# Reading an Antibody Interface on a Leptomonas DUF306 Protein

Our target is a DUF306 domain-containing protein from Leptomonas, possibly just one domain of it. The site is mostly a face of beta strands, bordered by loop and helix residues.

Here is the target: MKMSILFDKYNVEEFDSAPFTEHATVVFTKGEIGMMGLHAKVANVMSGDLHDQNHVLKGLVISTMMYGTETQMELERALSHGCDSGMAYKLRGGKVTLTTDSHTIVLTPQ

And here is our starting antibody Fv: VH: EVKLQESGPSLVKPSQTLSLTCSVTGDSISRGEWSWIRQFPGNRLEYMGFVDDDGDTNYNPSLKSRISITRDTSKNQYYLDLNSVTTEDTAVYYCANWLQGYWGQGTTVTVSS VL: DIELTQSPATLSVTPGNSVSISCRASQSFTNIYQLRSFFWYQQKSHESPRLLIKYLSSLASGIPSRFSGSGSGTDFTLSINSVETEDLAVYFCQQYAYLHLTFGGGTKLEIK

Nothing here is measured in a lab: structures and outcomes alike are computed predictions. H: and L: mark the binder's heavy and light chains, target residues have no prefix, and numbering runs sequentially along each chain. Each mutant is built on, and compared with, the best design so far, which we call the template.

## 1. H:D53K and L:Y96S

H:D53 hydrogen-bonds with K9 and H39 and rests on V27, while L:Y96 leans on T64. This mutant comes out far behind in the prediction, with no reliable docking. Plausibly, a lysine is unwelcome beside the positive K9, though the lost ring may also matter.

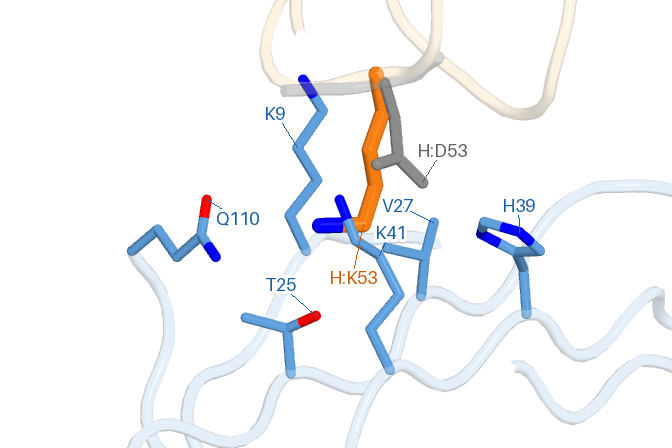
H:D53K overlaid on the template's pose near K9, V27 and H39, with the old side chain gray, the new one orange and target residues blue. Here and below, any dashes link polar atoms that lie close in one sampled model; the description keeps to bonds found in a majority of the models.

## 2. L:Y96F and L:Y98F

Now we remove just the hydroxyls from two tyrosines, which touch T64 and M65 respectively. The result is expected to be a much weaker binder. Both rings keep their partners and L:F96 adds I62, but L:A97 loses its packing on M65, and L:L99 on M66. The loop may shift, although these contacts hardly explain so large a drop.

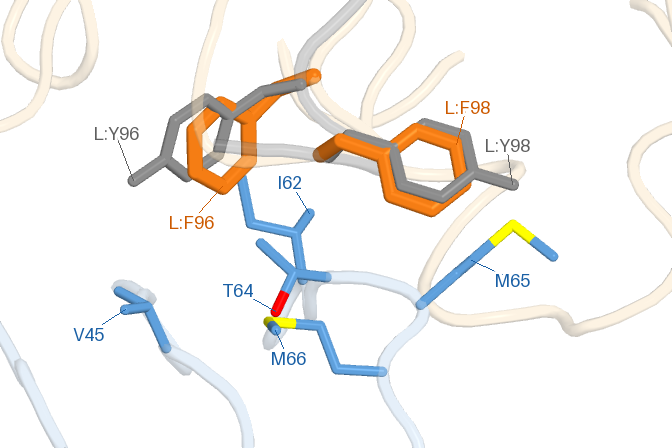
L:Y96F and L:Y98F beside I62, T64, M65 and M66.

## 3. H:R31K, H:E33L and L:Y55K

H:R31 lies on V27 and T29, and H:E33 hydrogen-bonds to H39. L:Y55 bonds to D49 while covering G48, L60 and I62. Together, the edits are expected to hurt badly. No dependable complex emerges, perhaps because both chains give up hydrogen bonds at once.

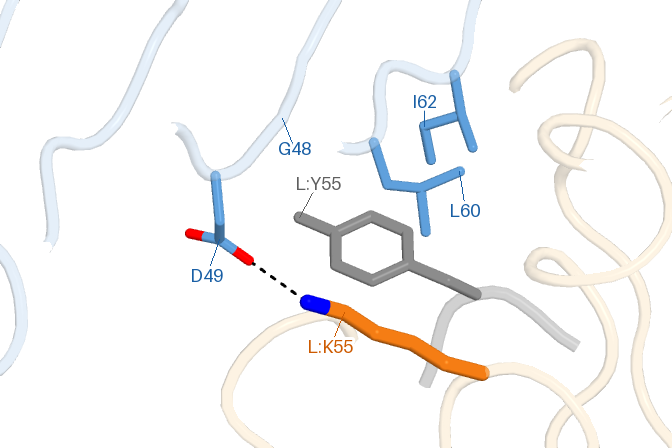
L:Y55K among G48, D49, L60 and I62.

## 4. L:R36L and L:Y96I

L:R36 forms a salt bridge with D84, bonds to the V61 backbone and touches L60; L:Y96 sits against T64. The prediction puts this pair far behind, and its placement is uncertain. Leucine cannot replace arginine's polar bonds, which is one likely cost.

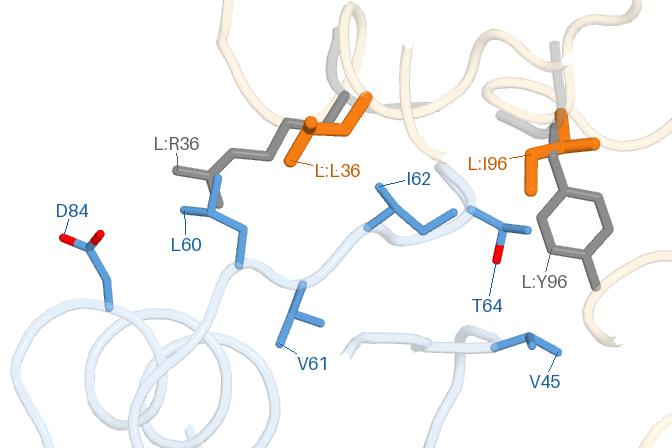
L:R36L and L:Y96I with L60, V61, T64 and D84.

## 5. L:R36Y and L:S61D

The same arginine, D84's partner, becomes tyrosine, while L:S61, which only grazes E32, becomes acidic. We expect a far weaker binder. There is no trustworthy pose to inspect, but losing the salt bridge and placing a negative charge near E32 could both contribute.

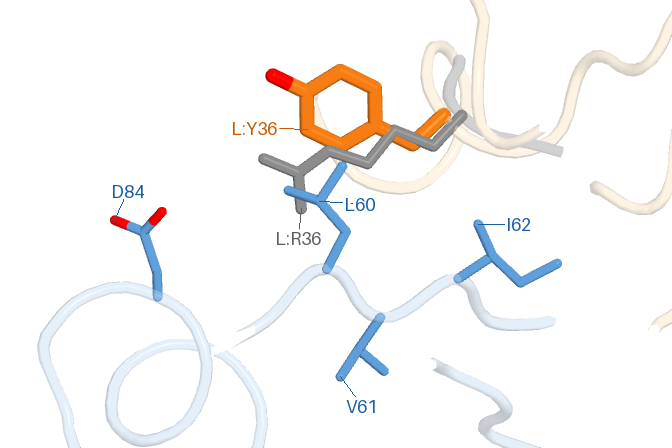
L:R36Y near L60, V61 and D84.

## 6. H:S30T and H:L99F

H:S30 makes a backbone hydrogen bond with K9, and H:L99 touches S47. This mutant comes out ahead in the prediction and becomes the template. H:F99 spreads across S47, G48 and I62, while L:Y55 leaves G48 and gains V61 and a bond to the L60 backbone. H:T30 merely brushes K9. The ring probably fills space above the tiny glycine, though neither edit is tested alone here.

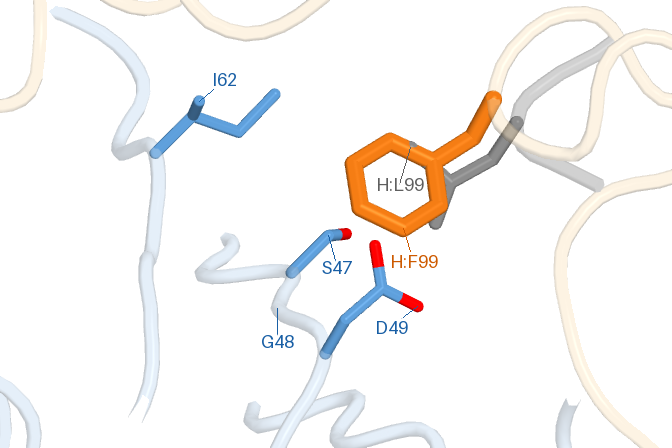
H:L99F beside S47, G48 and I62.

## 7. L:Q34Y, L:S37F and L:K54E

L:Q34 bonds to the T64 backbone and touches M65, L:S37 meets I62, and the framework's L:K54 pairs with D49. These edits are expected to hurt severely, leaving no convincing pose. A glutamate could repel D49, and the two rings may crowd the surface.

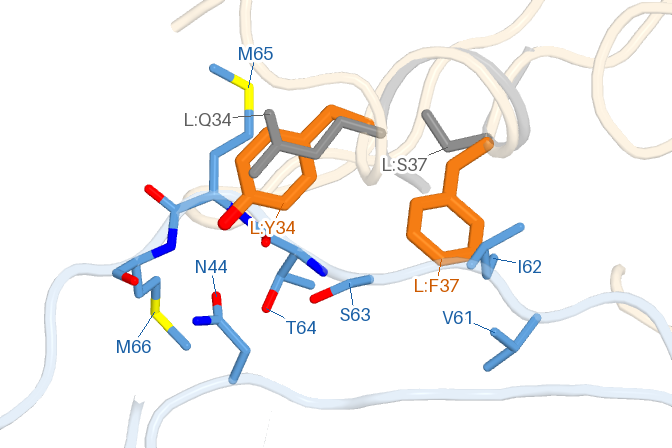
L:Q34Y and L:S37F overlaid on the template's pose near I62, T64 and M65.

## 8. H:T30F, L:S28F and L:Y33I

H:T30 skims K9, and L:S28 has no lasting partner. L:Y33 nestles against V61, I62, S80 and D84, hydrogen-bonds to D84, and pairs backbone to backbone with S63. In the prediction, the mutant falls far behind. H:F30 rests on K9 and L:F28 stays free. L:I33 touches V61, I62 and S63 but loses both hydrogen bonds and its reach to the helix, a likely source of the damage.

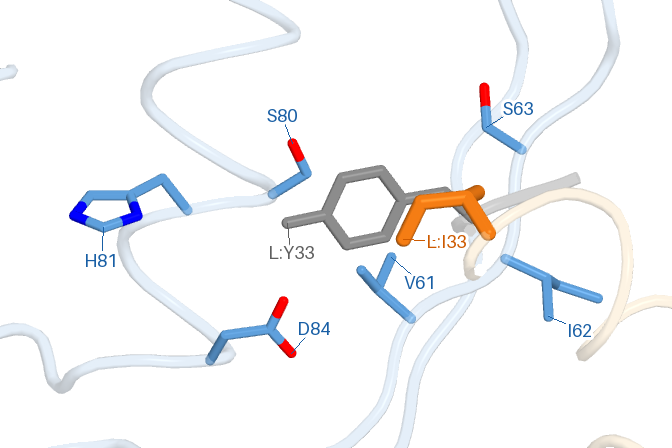
L:Y33I with V61, I62, S63, S80 and D84.

## 9. H:D54Y and L:Y98Q

H:D54 forms a salt bridge with K41, and L:Y98 rests on M65. This is expected to be a stronger binder, so both edits enter the template. H:Y54 lies across K9, T25, V27, K41 and Q110, and hydrogen-bonds to Q110; L:Q98 only grazes T64. With H:D52 and H:D56 still pairing with K41, broad coverage may be worth more than another charge. Since the ring of L:Y98 can go, suspicion for mutant 2 shifts toward L:Y96F.

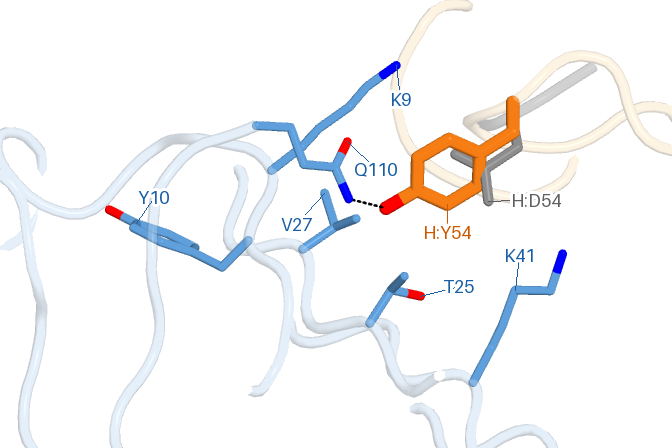
H:D54Y among K9, T25, V27, K41 and Q110.

## 10. H:T30S, L:Q34M and L:Y55S

H:T30 now has a backbone bond with K9, and L:Q34 touches M65. L:Y55 bonds to D49 and covers L60, V61 and I62. The trio lands far behind in the prediction. H:S30 and L:M34 preserve their contacts, but L:S55 scarcely reaches I62, making the missing tyrosine our main suspect.

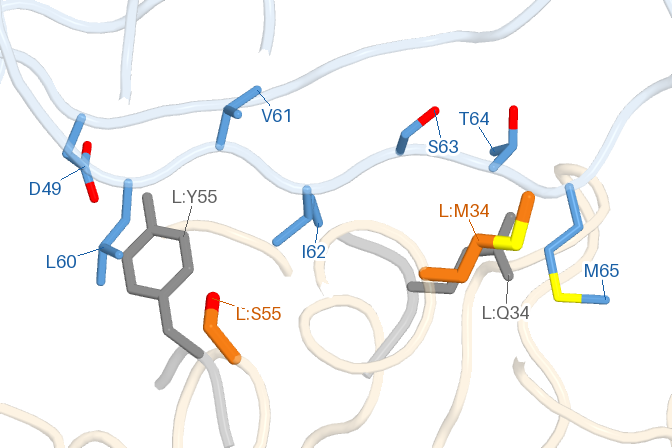
L:Y55S and L:Q34M near D49, L60, I62 and M65.

## 11. H:F99N and L:R36Y

H:F99 covers S47, G48 and I62, and L:R36 pairs with D84. Much weaker binding is expected, and the antibody finds no clear seat. Both losses may count; notice that L:R36Y also appears in mutant 5, with a similar result.

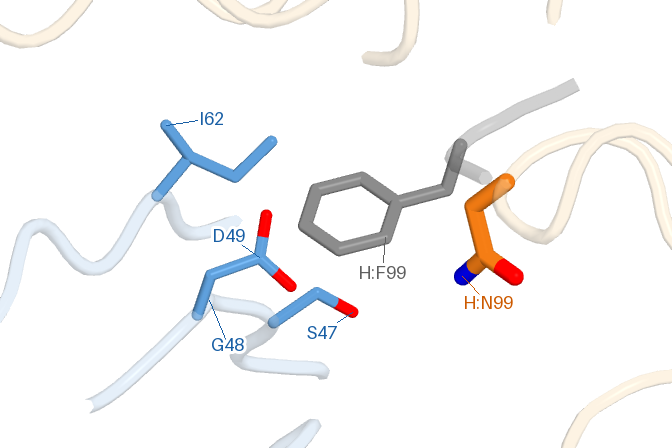
H:F99N beside S47, G48 and I62.

## 12. L:F29L and L:Y33S

L:F29 touches M65, while L:Y33 spans from V61 and I62 to S80 and D84. Shrinking both is expected to hurt. L:L29 nearly loses M65, and L:S33 gives up V61 and D84. The serine keeps the S63 backbone pairing and bonds to S80, which may explain a milder drop than in mutant 8.

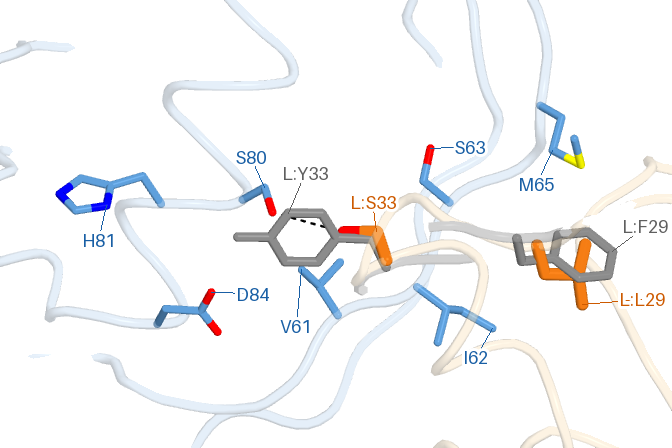
L:Y33S and L:F29L with S63, M65, S80 and D84.

## 13. H:Y54T and L:Y33M

Here we replace the tyrosine covering the patch around V27 and the tyrosine bonded to D84. The prediction leaves this mutant far behind. H:T54 offers only a hydrogen bond to K41. L:M33 retains the S63 pairing and much of the packing, but loses D84. Apparently these side chains cannot jointly replace two rings with polar tips.

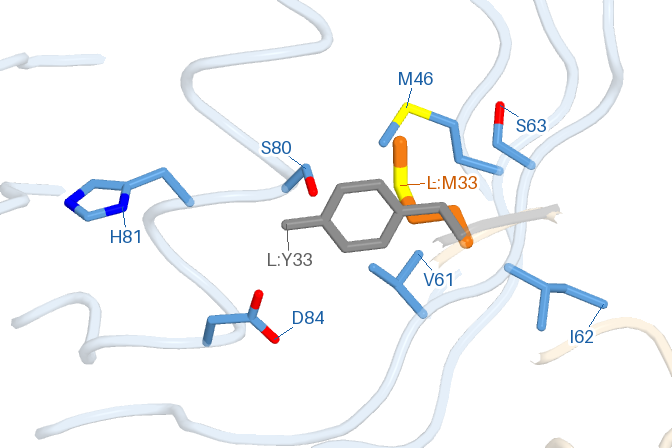
L:Y33M near V61, S63, S80 and D84.

## 14. H:R31F, H:Q100R and L:F38L

H:R31 rests on V27 and T29, H:Q100 just brushes D49, and L:F38 makes no consistent target contact. The combination is expected to help, and it becomes the template. H:F31 keeps both partners and adds K9, H:R100 grazes G31, and L:L38 stays off the target. L:Q34 also regains its bond to T64. Swapping a positive charge for a ring beside K9 makes chemical sense, but we cannot separate the three edits.

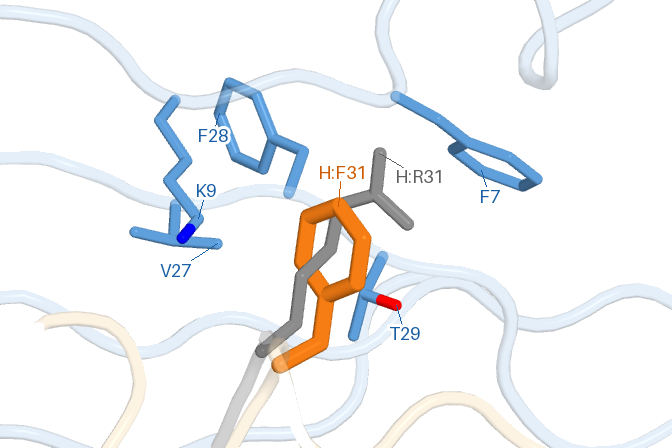
H:R31F beside K9, V27 and T29.

## 15. H:D52A, L:S28N and L:A97L

H:D52 forms a salt bridge with K41, L:S28 now skims M65, and L:A97 both touches M65 and pairs with its backbone. This mutant comes out behind in the prediction. The light-chain contacts persist, but H:A52 loses K41, and H:D53 and H:Y54 slip away from K9. The salt bridge may help position that whole loop.

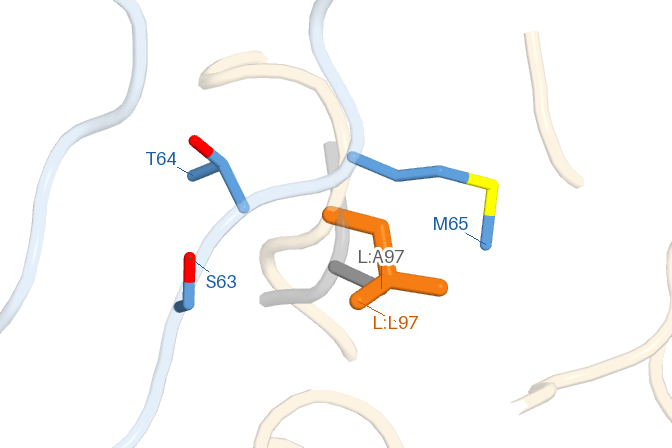
L:A97L with S63, T64 and M65.

## What the predictions favor

The best design is mutant 14, far ahead of the start in the prediction and with a confidently modelled interface. It carries H:S30T, H:R31F, H:D54Y, H:L99F, H:Q100R, L:F38L and L:Y98Q.

Here is its sequence: VH: EVKLQESGPSLVKPSQTLSLTCSVTGDSITFGEWSWIRQFPGNRLEYMGFVDDYGDTNYNPSLKSRISITRDTSKNQYYLDLNSVTTEDTAVYYCANWFRGYWGQGTTVTVSS VL: DIELTQSPATLSVTPGNSVSISCRASQSFTNIYQLRSLFWYQQKSHESPRLLIKYLSSLASGIPSRFSGSGSGTDFTLSINSVETEDLAVYFCQQYAQLHLTFGGGTKLEIK

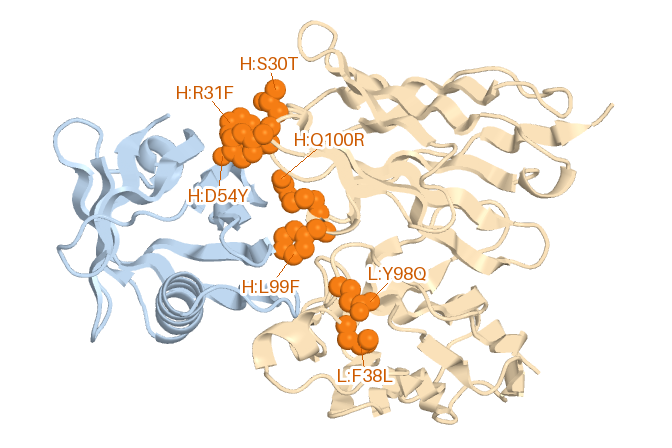
The final complex, with the target pale blue, the binder pale orange and side chains that differ from the start as orange spheres.

Because edits always arrive in groups, our lessons about single positions are inferences. On the heavy chain, the predictions favor aromatic rings across the strands: H:F31 and H:Y54 around K9 and V27, and H:F99 over G48 and I62. They also favor keeping acids at H:D52 and H:D56 for K41, and at H:E33 and H:D53 for H39.

On the light chain, they favor preserving what is there. L:Y33 and L:Y55 combine packing with hydrogen bonds to D84 and D49, and the positive L:R36 and L:K54 pair with those same acids. L:Y96 seems worth retaining, as do the backbone pairings with S63 and M65. What the predictions discourage is shrinking the interface's key rings, removing the partner of D84 at L:R36, or reversing a charge beside K9 or D49.